The target is a PadR family transcriptional regulator from an unclassified Nonlabens, possibly just one domain of it.

Target sequence: MSNNQLYRGSLTTIILRLLEQEGKMYGYEITQKVKEITGGRMDIKEGALYPSLHKLQTEGHLTVAAEKVENRIRKYYSLTPQGKKQTLTMLSELREYMENMQAITNPKLAF

Starting nanobody, numbered sequentially along the chain: QVQLQESGGGLVQAGGSLRLSCAASGSIFRIVLMGWYRQAPGKQRELLAAITRYGLTVYADSVKDRFTISRDNAKNTVYLQINSLKPEDTAVYYCNSGVWRGDFKTADYWGQGTQVTVSS

Computed backbone of the complex, before any changes:
């Protein structure tokens, strides 16, 4: 079973959390950081990543900067103030979901 | 499907200024990022400046104090104001347009260039 299928619904939350922690990242950096954190078990595909980044940008959660890198122009993402607030909301919702799933799936402890 | 036409080059004395223009036509929805490059004889083409549809700008360190890129979206025209010109700025100046592909701007369309010659 691919971890990507289990985490697909959480991609925007993952993006927002990483940007909140790291400040500014480009798209490939996001994929590499997730792979590092998850020990290689989660591999965000470009086909999911860049549409999600675009969606978050158009919704006002991300801002874009650009810089010259070796005669090329590279795009970076960071959170807007709205994006920082949305990150808190989405992390709270995710935590609640995980607590509910943990409660449903955990063995009952004897007292 | 995008045509780019540079203008505004010419001969100028050191310390002078020029305003280069790049008019874009054709498939305007493909004109997301516009950039200016130059190529001196015997050298590689170098990126000078770029501007997004929304006015975000990027400059090469070598020119950021002297060059200013701007954009008139109603005219589909990008400008490069080049001030305090030096003989080493002598080159053909090219306009370019592209889009974001992944993390990078593409270089899909090029103009034919405009010559800038700076005399001492």
């Amino acid at each position: 079973m691919s971890n990507n299928q289990l985490y697909r619904g959480s991609l925007t939350t993952i993006i927002l959390r990483l940007l909140e922690q790291e400040g500014k990242m480009y798209g490939y950096e996001i994929t590499q950081k997730v792979k590092e954190i998850t020990g290689g078990r989660m591999d965000i595909k470009e086909g999911a990543l860049y549409p999600s980044l675009h969606k978050l940008q158009t919704e006002g959660h991300l801002t874009v900067a650009a810089e010259k890198v070796e005669n090329r122009i590279r795009k970076y993402y960071s959170l807007t103030p709205q994006g920082k607030k949305q990150t808190l909301t989405m992390l709270s919702e995710l935590r609640e979901y995980m607590e509910n799933m943990q409660a449903i799936t955990n063995p009952k402890l004897a007292f | 499907q995008v045509q780019l036409q540079e203008s505004g080059g010419g001969l100028v004395q050191a310390g002078g200024s020029l305003r280069l223009s790049c008019a874009a036509s054709g498939s305007i929805f493909r004109i997301v990022l516009m950039g200016w490059y130059r190529q001196a004889p015997g050298k590689q083409r170098e990126l000078l400046a770029a501007i997004t549809r929304y006015g975000l700008t990027v400059y090469a360190d070598s020119v950021k104090d002297r060059f200013t890129i701007s954009r008139d979206n109603a005219k589909n025209t990008v400008y490069l104001q080049i001030n305090s010109l030096k003989p080493e700025d002598t080159a053909v100046y090219y306009c370019n347009s592209g889009v974001w592909r992944g993390d990078f701007k593409t270089a899909d369309y090029w103009g034919q260039g405009t010559q800038v010659t700076v005399s001492s």

All structures and binding effects described here are computed, not measured.

## Candidate 1: Val58Ile/Gly102Arg

Versus the parent (the best design so far), Val58Ile/Gly102Arg is predicted to bind far worse. The parent's Val58, in CDR2, rests against target Ala66, Glu67, Lys68 and Ile73, while Gly102, in CDR3, grazes target Tyr50 and Lys75. Both mutations add bulk and may crowd the interface, but the variant has no reliable pose to confirm this.

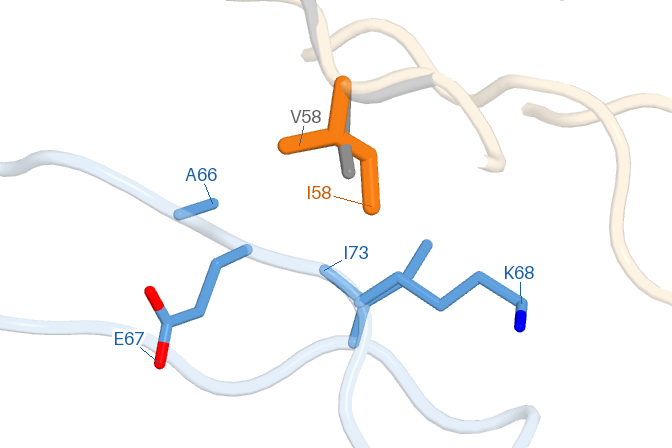
Val58Ile overlaid on the parent's pose near Ala66, Glu67, Lys68 and Ile73, with the old side chain gray, the new one orange and target residues blue. Here and below, any dashes link polar atoms that lie close in one sampled model; only those that persist from model to model count as bonds in the text.

## Candidate 2: Leu56Lys/Asp103Asn

As for Leu56Lys/Asp103Asn, the binder ends up far weaker in the prediction, with no convincing pose. The parent's Asp103 hydrogen-bonds to target Tyr50 and the backbone of Gly27 and Tyr28. Backbone NH groups suit a carboxylate, so neutral asparagine may be a poor substitute. Lys56 also puts a charge where leucine touched target Val64 and Ala65.

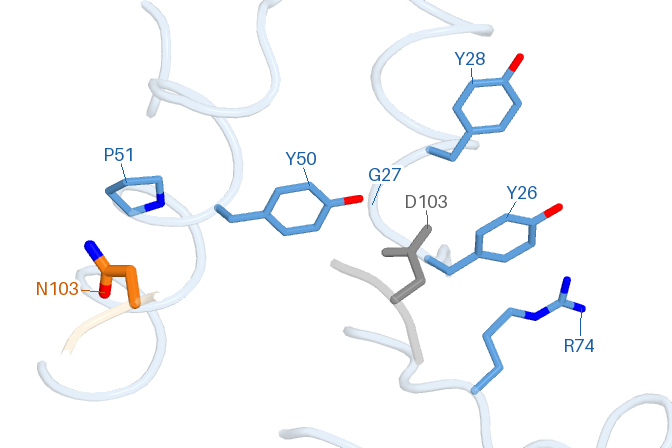
Asp103Asn overlaid on the parent's pose near target Gly27, Tyr28 and Tyr50.

## Candidate 3: Trp100Leu/Gly102Thr

In comparison to the parent, the binder carrying Trp100Leu/Gly102Thr shows a large loss of predicted affinity. Trp100 in CDR3 normally lies against target Ile73 and Lys75. Leucine offers less surface, and branched threonine restricts a loop position that glycine left flexible. Either could explain the lack of a dependable pose.

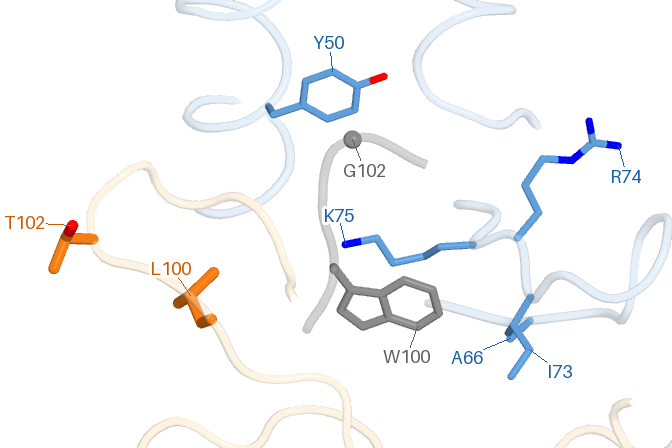
Trp100Leu/Gly102Thr overlaid on the parent's pose near target Tyr50, Ile73 and Lys75.

## Candidate 4: Val58Ile/Gly102Glu

Next to the parent, the Val58Ile/Gly102Glu variant is expected to bind far worse, and its placement is uncertain. Position 102 has now fared poorly with either charge, but both candidates also carry Ile58, so the two sites cannot be separated.

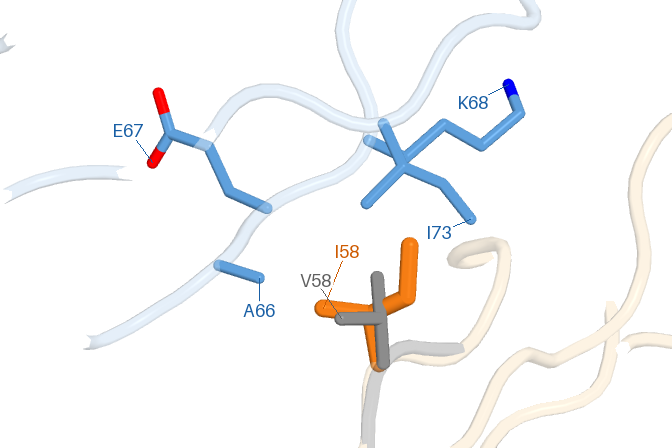
Val58Ile overlaid on the parent's pose near target Ala66, Glu67, Lys68 and Ile73.

## Candidate 5: Leu56Phe/Lys105Val

Leu56Phe/Lys105Val seems to hurt predicted binding. Phe56 touches target Ala65 and Ala66 instead of Val64 and Ala65. In CDR3, Val105 keeps lysine's contact with target Ile73, including a backbone-to-backbone hydrogen bond, which needs no particular side chain. Binder Leu33 also reaches Ile73. These contacts do not explain the loss.

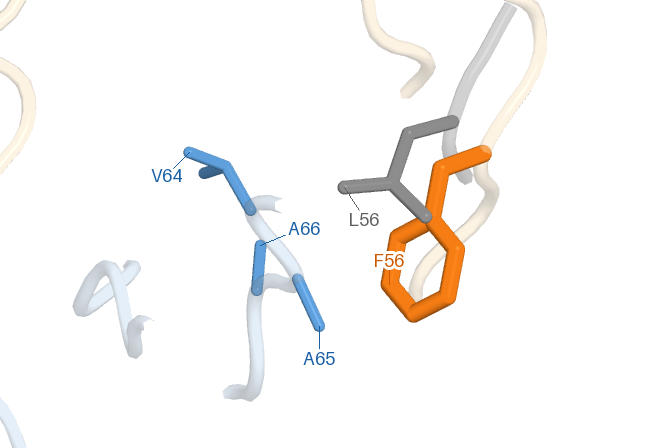
Leu56Phe beside target Val64, Ala65 and Ala66.

## Candidate 6: Trp100Gln/Phe104Gln

The Trp100Gln/Phe104Gln variant is predicted to be a far weaker binder than the parent. The original CDR3 rings cover target Ile73 and Lys75 (Trp100) and Arg72 and Arg74 (Phe104). With glutamines, the nanobody shifts to another pose, where both merely brush target Glu93. The long stems of lysine and arginine probably favor broad aromatic partners.

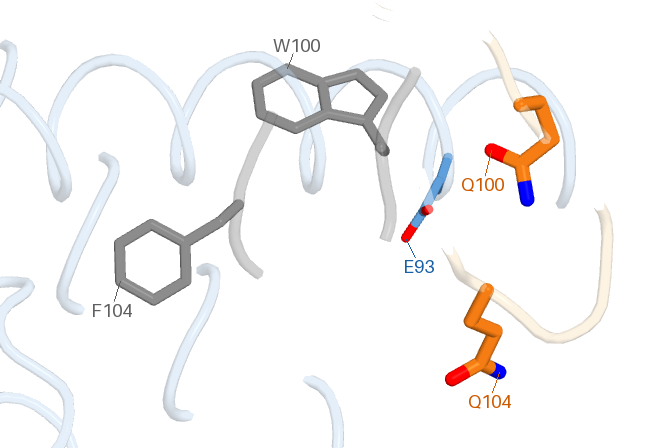
Trp100Gln/Phe104Gln near target Glu93, with the parent overlaid on the new pose.

## Candidate 7: Gly102Arg/Ala107Ile

Versus the parent, Gly102Arg/Ala107Ile binds far worse in the model and finds no trustworthy pose. Ala107 in CDR3 had no lasting contact with the target, so suspicion falls on a long, positive arginine close to target Tyr50 and Lys75. Ile107 could still be disturbing the loop's shape.

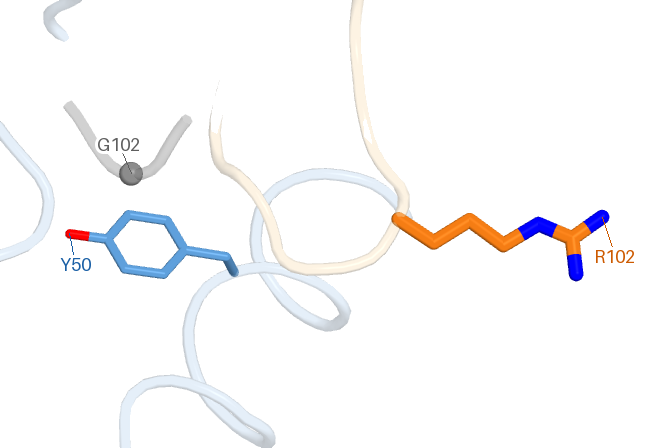
Gly102Arg overlaid on the parent's pose beside target Tyr50.

## Candidate 8: Ala50Tyr/Val58Pro

As for Ala50Tyr/Val58Pro, the binder ends up with lower predicted affinity. Both CDR2 positions touched target Ile73, and neither new residue stays in contact with the target. Binder Leu56 also loses target Ala65, and binder Ala60 loses Lys68. A bulky ring, a backbone-constraining proline or both may push this face away.

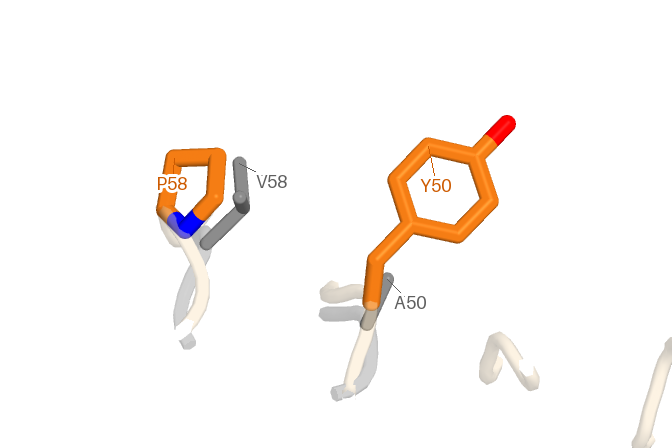
Ala50Tyr/Val58Pro with the parent overlaid on the new pose and no target residue close enough to draw.

## Candidate 9: Val58Trp/Trp100Phe

In comparison to the parent, the binder carrying Val58Trp/Trp100Phe shows a steep drop in computed affinity and cannot be placed reliably. Tryptophan may be too large for valine's spot against target Ala66 through Lys68. Phe100 remains aromatic but offers less surface to target Ile73 and Lys75.

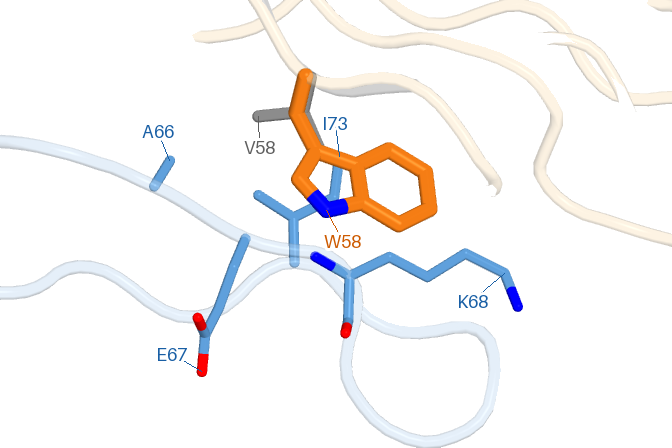
Val58Trp overlaid on the parent's pose near target Ala66, Glu67, Lys68 and Ile73.

## Candidate 10: Gly98Arg/Phe104Gly

Next to the parent, the Gly98Arg/Phe104Gly variant is predicted to bind worse, and in a different pose. Position 104 loses its ring and its contact with target Arg72 and Arg74. CDR3 position 98, previously uninvolved, now hydrogen-bonds to target Thr89 but brings its positive charge close to Lys85. The new contacts apparently do not replace the old ones.

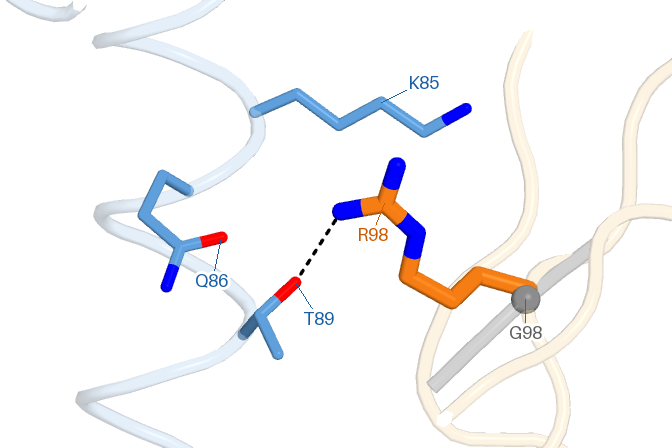
Gly98Arg near target Lys85, Gln86 and Thr89, with the parent overlaid on the new pose.

## Candidate 11: Gly102Thr/Asp103Tyr

Gly102Thr/Asp103Tyr seems to hurt predicted binding badly. The pose changes, and neither new residue holds on to the target. Tyrosine is probably too large, and lacks the charge, to take over aspartate's hydrogen bonds to target Gly27, Tyr28 and Tyr50, though Thr102 may share responsibility.

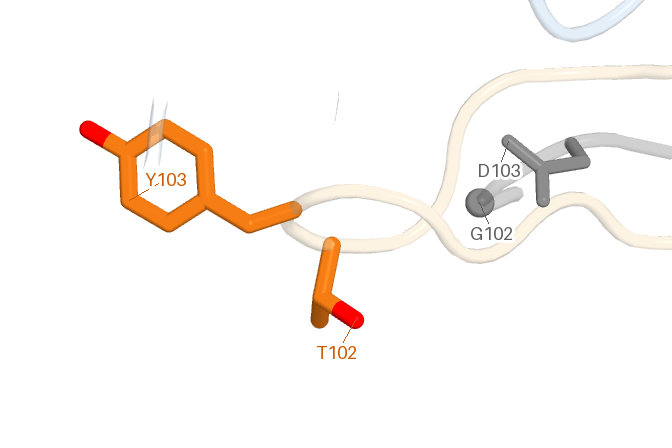
Gly102Thr/Asp103Tyr with the parent overlaid on the new pose and no target residue close enough to draw.

## Candidate 12: Val58Thr/Asp103Gly

The Val58Thr/Asp103Gly variant is a much weaker binder than the parent in the prediction, with no settled pose. Threonine keeps valine's shape but brings a hydroxyl near target Ala66 and Ile73. Glycine removes the carboxylate altogether, which suggests that avoiding bulk at 103 is not enough.

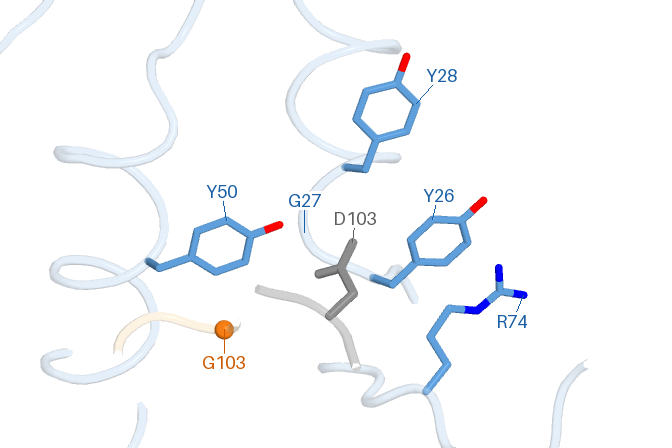
Asp103Gly overlaid on the parent's pose near target Gly27, Tyr28 and Tyr50.

## Candidate 13: Val58Ala/Asp103Tyr

Versus the parent, Val58Ala/Asp103Tyr is expected to bind far worse, and no clear pose emerges. Alanine offers less surface to target Ala66 through Lys68. Tyr103 has now fared poorly with two different partner mutations, which points toward the missing aspartate without isolating it.

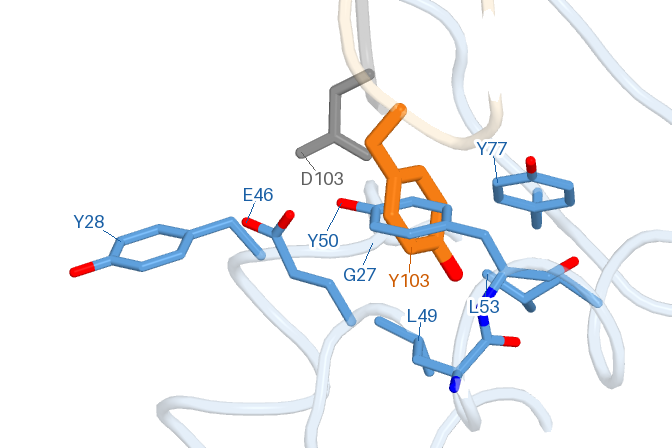
Asp103Tyr overlaid on the parent's pose near target Gly27, Tyr28, Leu49 and Tyr50.

## Candidate 14: Thr52Ile/Leu56Ala

As for Thr52Ile/Leu56Ala, the binder ends up with better predicted binding. In CDR2, Thr52 made no consistent contact, whereas Ile52 nestles against target Ala65 and Ala66. Ala56 gives up leucine's contact with target Val64 and Ala65. Isoleucine plausibly suits this nonpolar patch, and the smaller neighbor may give it room, though neither mutation is tested alone. This candidate becomes the parent.

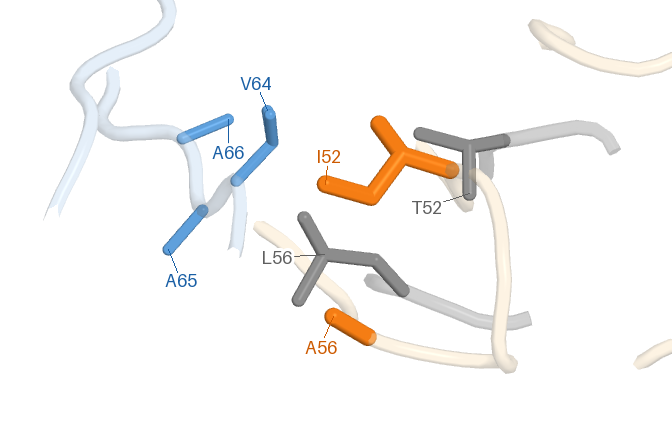
Thr52Ile/Leu56Ala beside target Val64, Ala65 and Ala66.

## Candidate 15: Ala50Phe/Phe104Trp

In comparison to the new parent, the binder carrying Ala50Phe/Phe104Trp shows a large loss of modelled affinity and has no credible pose. Both mutations enlarge residues already touching the target, Ala50 at Ile73 and Phe104 at Arg72 and Arg74. As with tyrosine earlier, position 50 may lack space for a ring, but Trp104 could also be too big.

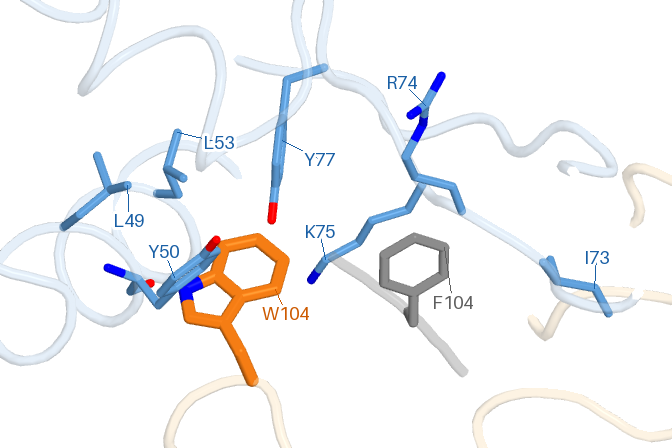
Phe104Trp overlaid on the parent's pose near target Tyr50, Ile73, Arg74 and Lys75.

## Candidate 16: Tyr59Ile/Phe104Tyr

Next to the parent, the Tyr59Ile/Phe104Tyr variant is predicted to bind better. Tyr104 keeps the ring against target Arg72 and Arg74 and adds a hydrogen bond to Arg74, although binder Asp103 stops touching that arginine. In CDR2, Ile59 loses tyrosine's faint contact with target Lys68. The new hydrogen bond is an appealing explanation, but Ile59 could contribute indirectly. Both mutations pass into the next parent.

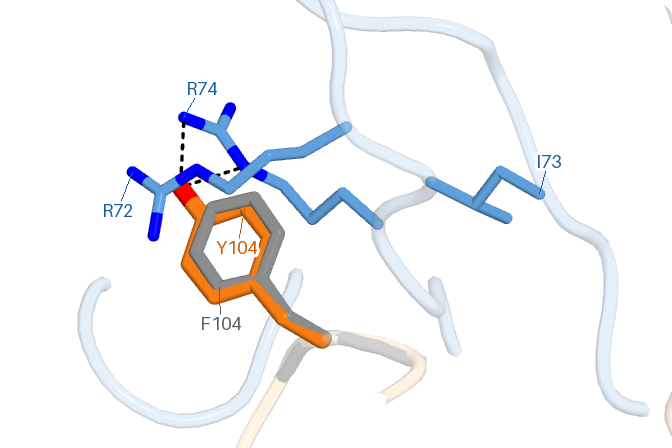
Phe104Tyr beside target Arg72, Ile73 and Arg74.

## Candidate 17: Val58Ala/Asp103Ala

Val58Ala/Asp103Ala seems to hurt predicted binding severely, leaving the pose unresolved. A methyl group cannot make aspartate's hydrogen bonds to target Gly27, Tyr28 and Tyr50, and Ala58 trims the surface facing Ala66 through Lys68. The earlier gains do not appear to offset these losses.

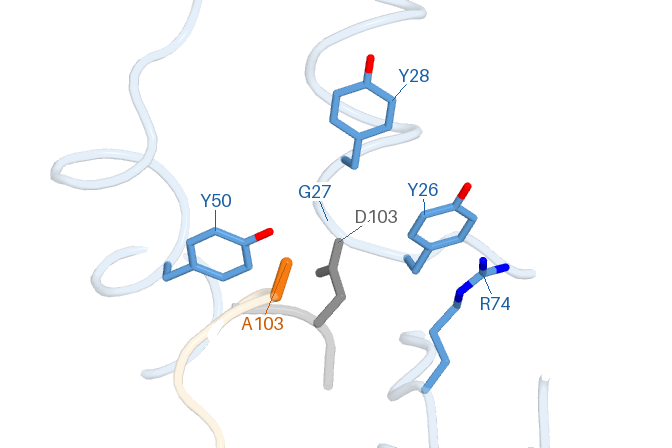
Asp103Ala overlaid on the parent's pose near target Gly27, Tyr28 and Tyr50.

## Candidate 18: Gly102Ser/Lys105Glu

The Gly102Ser/Lys105Glu variant is predicted to bind about as well as the parent. Ser102 hydrogen-bonds to target Glu46 and leans on Tyr50, so a small side chain can fit here. Glu105 touches target Arg72 and Ile73 and still hydrogen-bonds to the Ile73 backbone. The added contacts bring no clear gain, and the parent stays.

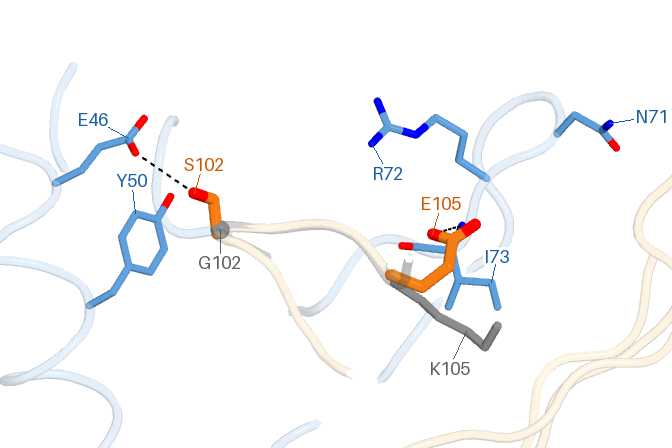
Gly102Ser/Lys105Glu near target Glu46, Tyr50, Arg72 and Ile73.

## Candidate 19: Ala56Leu/Gly102Arg

Versus the parent, Ala56Leu/Gly102Arg is computed to bind far worse. The pose changes: Leu56, where alanine made no regular contact, meets target Leu91, and Arg102 loses glycine's light touch on target Tyr50 and Lys75. Every candidate with Arg102 has fared very poorly, making it the likelier cause, although the restored leucine might crowd binder Ile52.

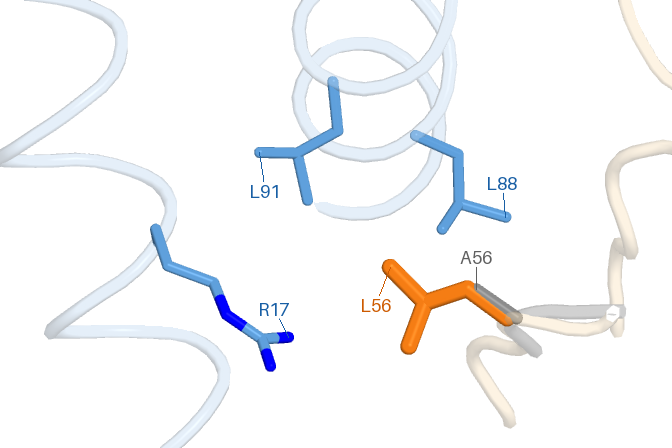
Ala56Leu near target Arg17, Leu88 and Leu91, with the parent overlaid on the new pose.

## What this target wants

The best design is candidate 16, which carries Thr52Ile/Leu56Ala/Tyr59Ile/Phe104Tyr. It is predicted to bind better than the starting nanobody, with a confidently modelled interface.

Final sequence: QVQLQESGGGLVQAGGSLRLSCAASGSIFRIVLMGWYRQAPGKQRELLAAIIRYGATVIADSVKDRFTISRDNAKNTVYLQINSLKPEDTAVYYCNSGVWRGDYKTADYWGQGTQVTVSS

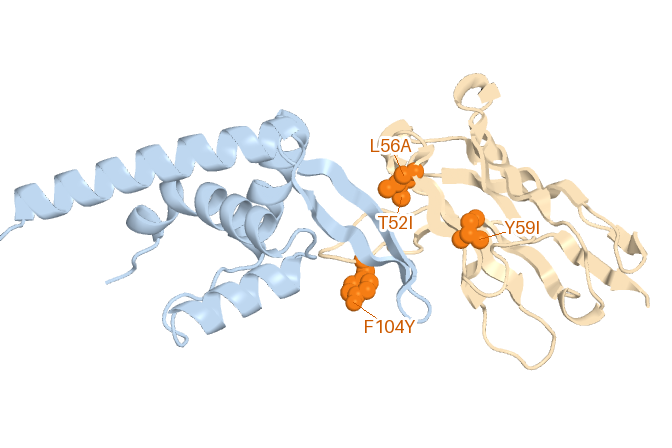
The final complex, with the target pale blue, the binder pale orange and the mutated side chains as orange spheres.

The predictions favor a binder that covers the target's strands and loop from Ala66 to Lys75. In CDR3, they favor tryptophan at 100, against target Ala66 and Ile73 through Lys75, and tyrosine at 104, against Arg72 and Arg74. Asp103 appears to anchor the loop through hydrogen bonds to target Gly27, Tyr28, Tyr50 and Lys75, and every candidate replacing it is predicted to bind far worse. Position 105 bonds to the target's Ile73 backbone and seems less particular about its side chain.

In CDR2, the predictions favor modestly sized nonpolar residues: Ala50 against target Ile73, Ile52 against Ala66 with Ala56 nearby, and Val58 along Ala66 through Lys68. Ile59 is carried along without a direct contact. Framework residues Arg45, Leu47 and Ala60, never varied, complete the interface around target Lys68 and Asn71 through Ile73.

The modelled results argue against rings at 50, anything larger than serine at 102, replacing Val58 or Asp103, and losing the aromatic side chains at 100 and 104. Because every candidate changes two residues, each of these preferences remains an inference from paired mutations.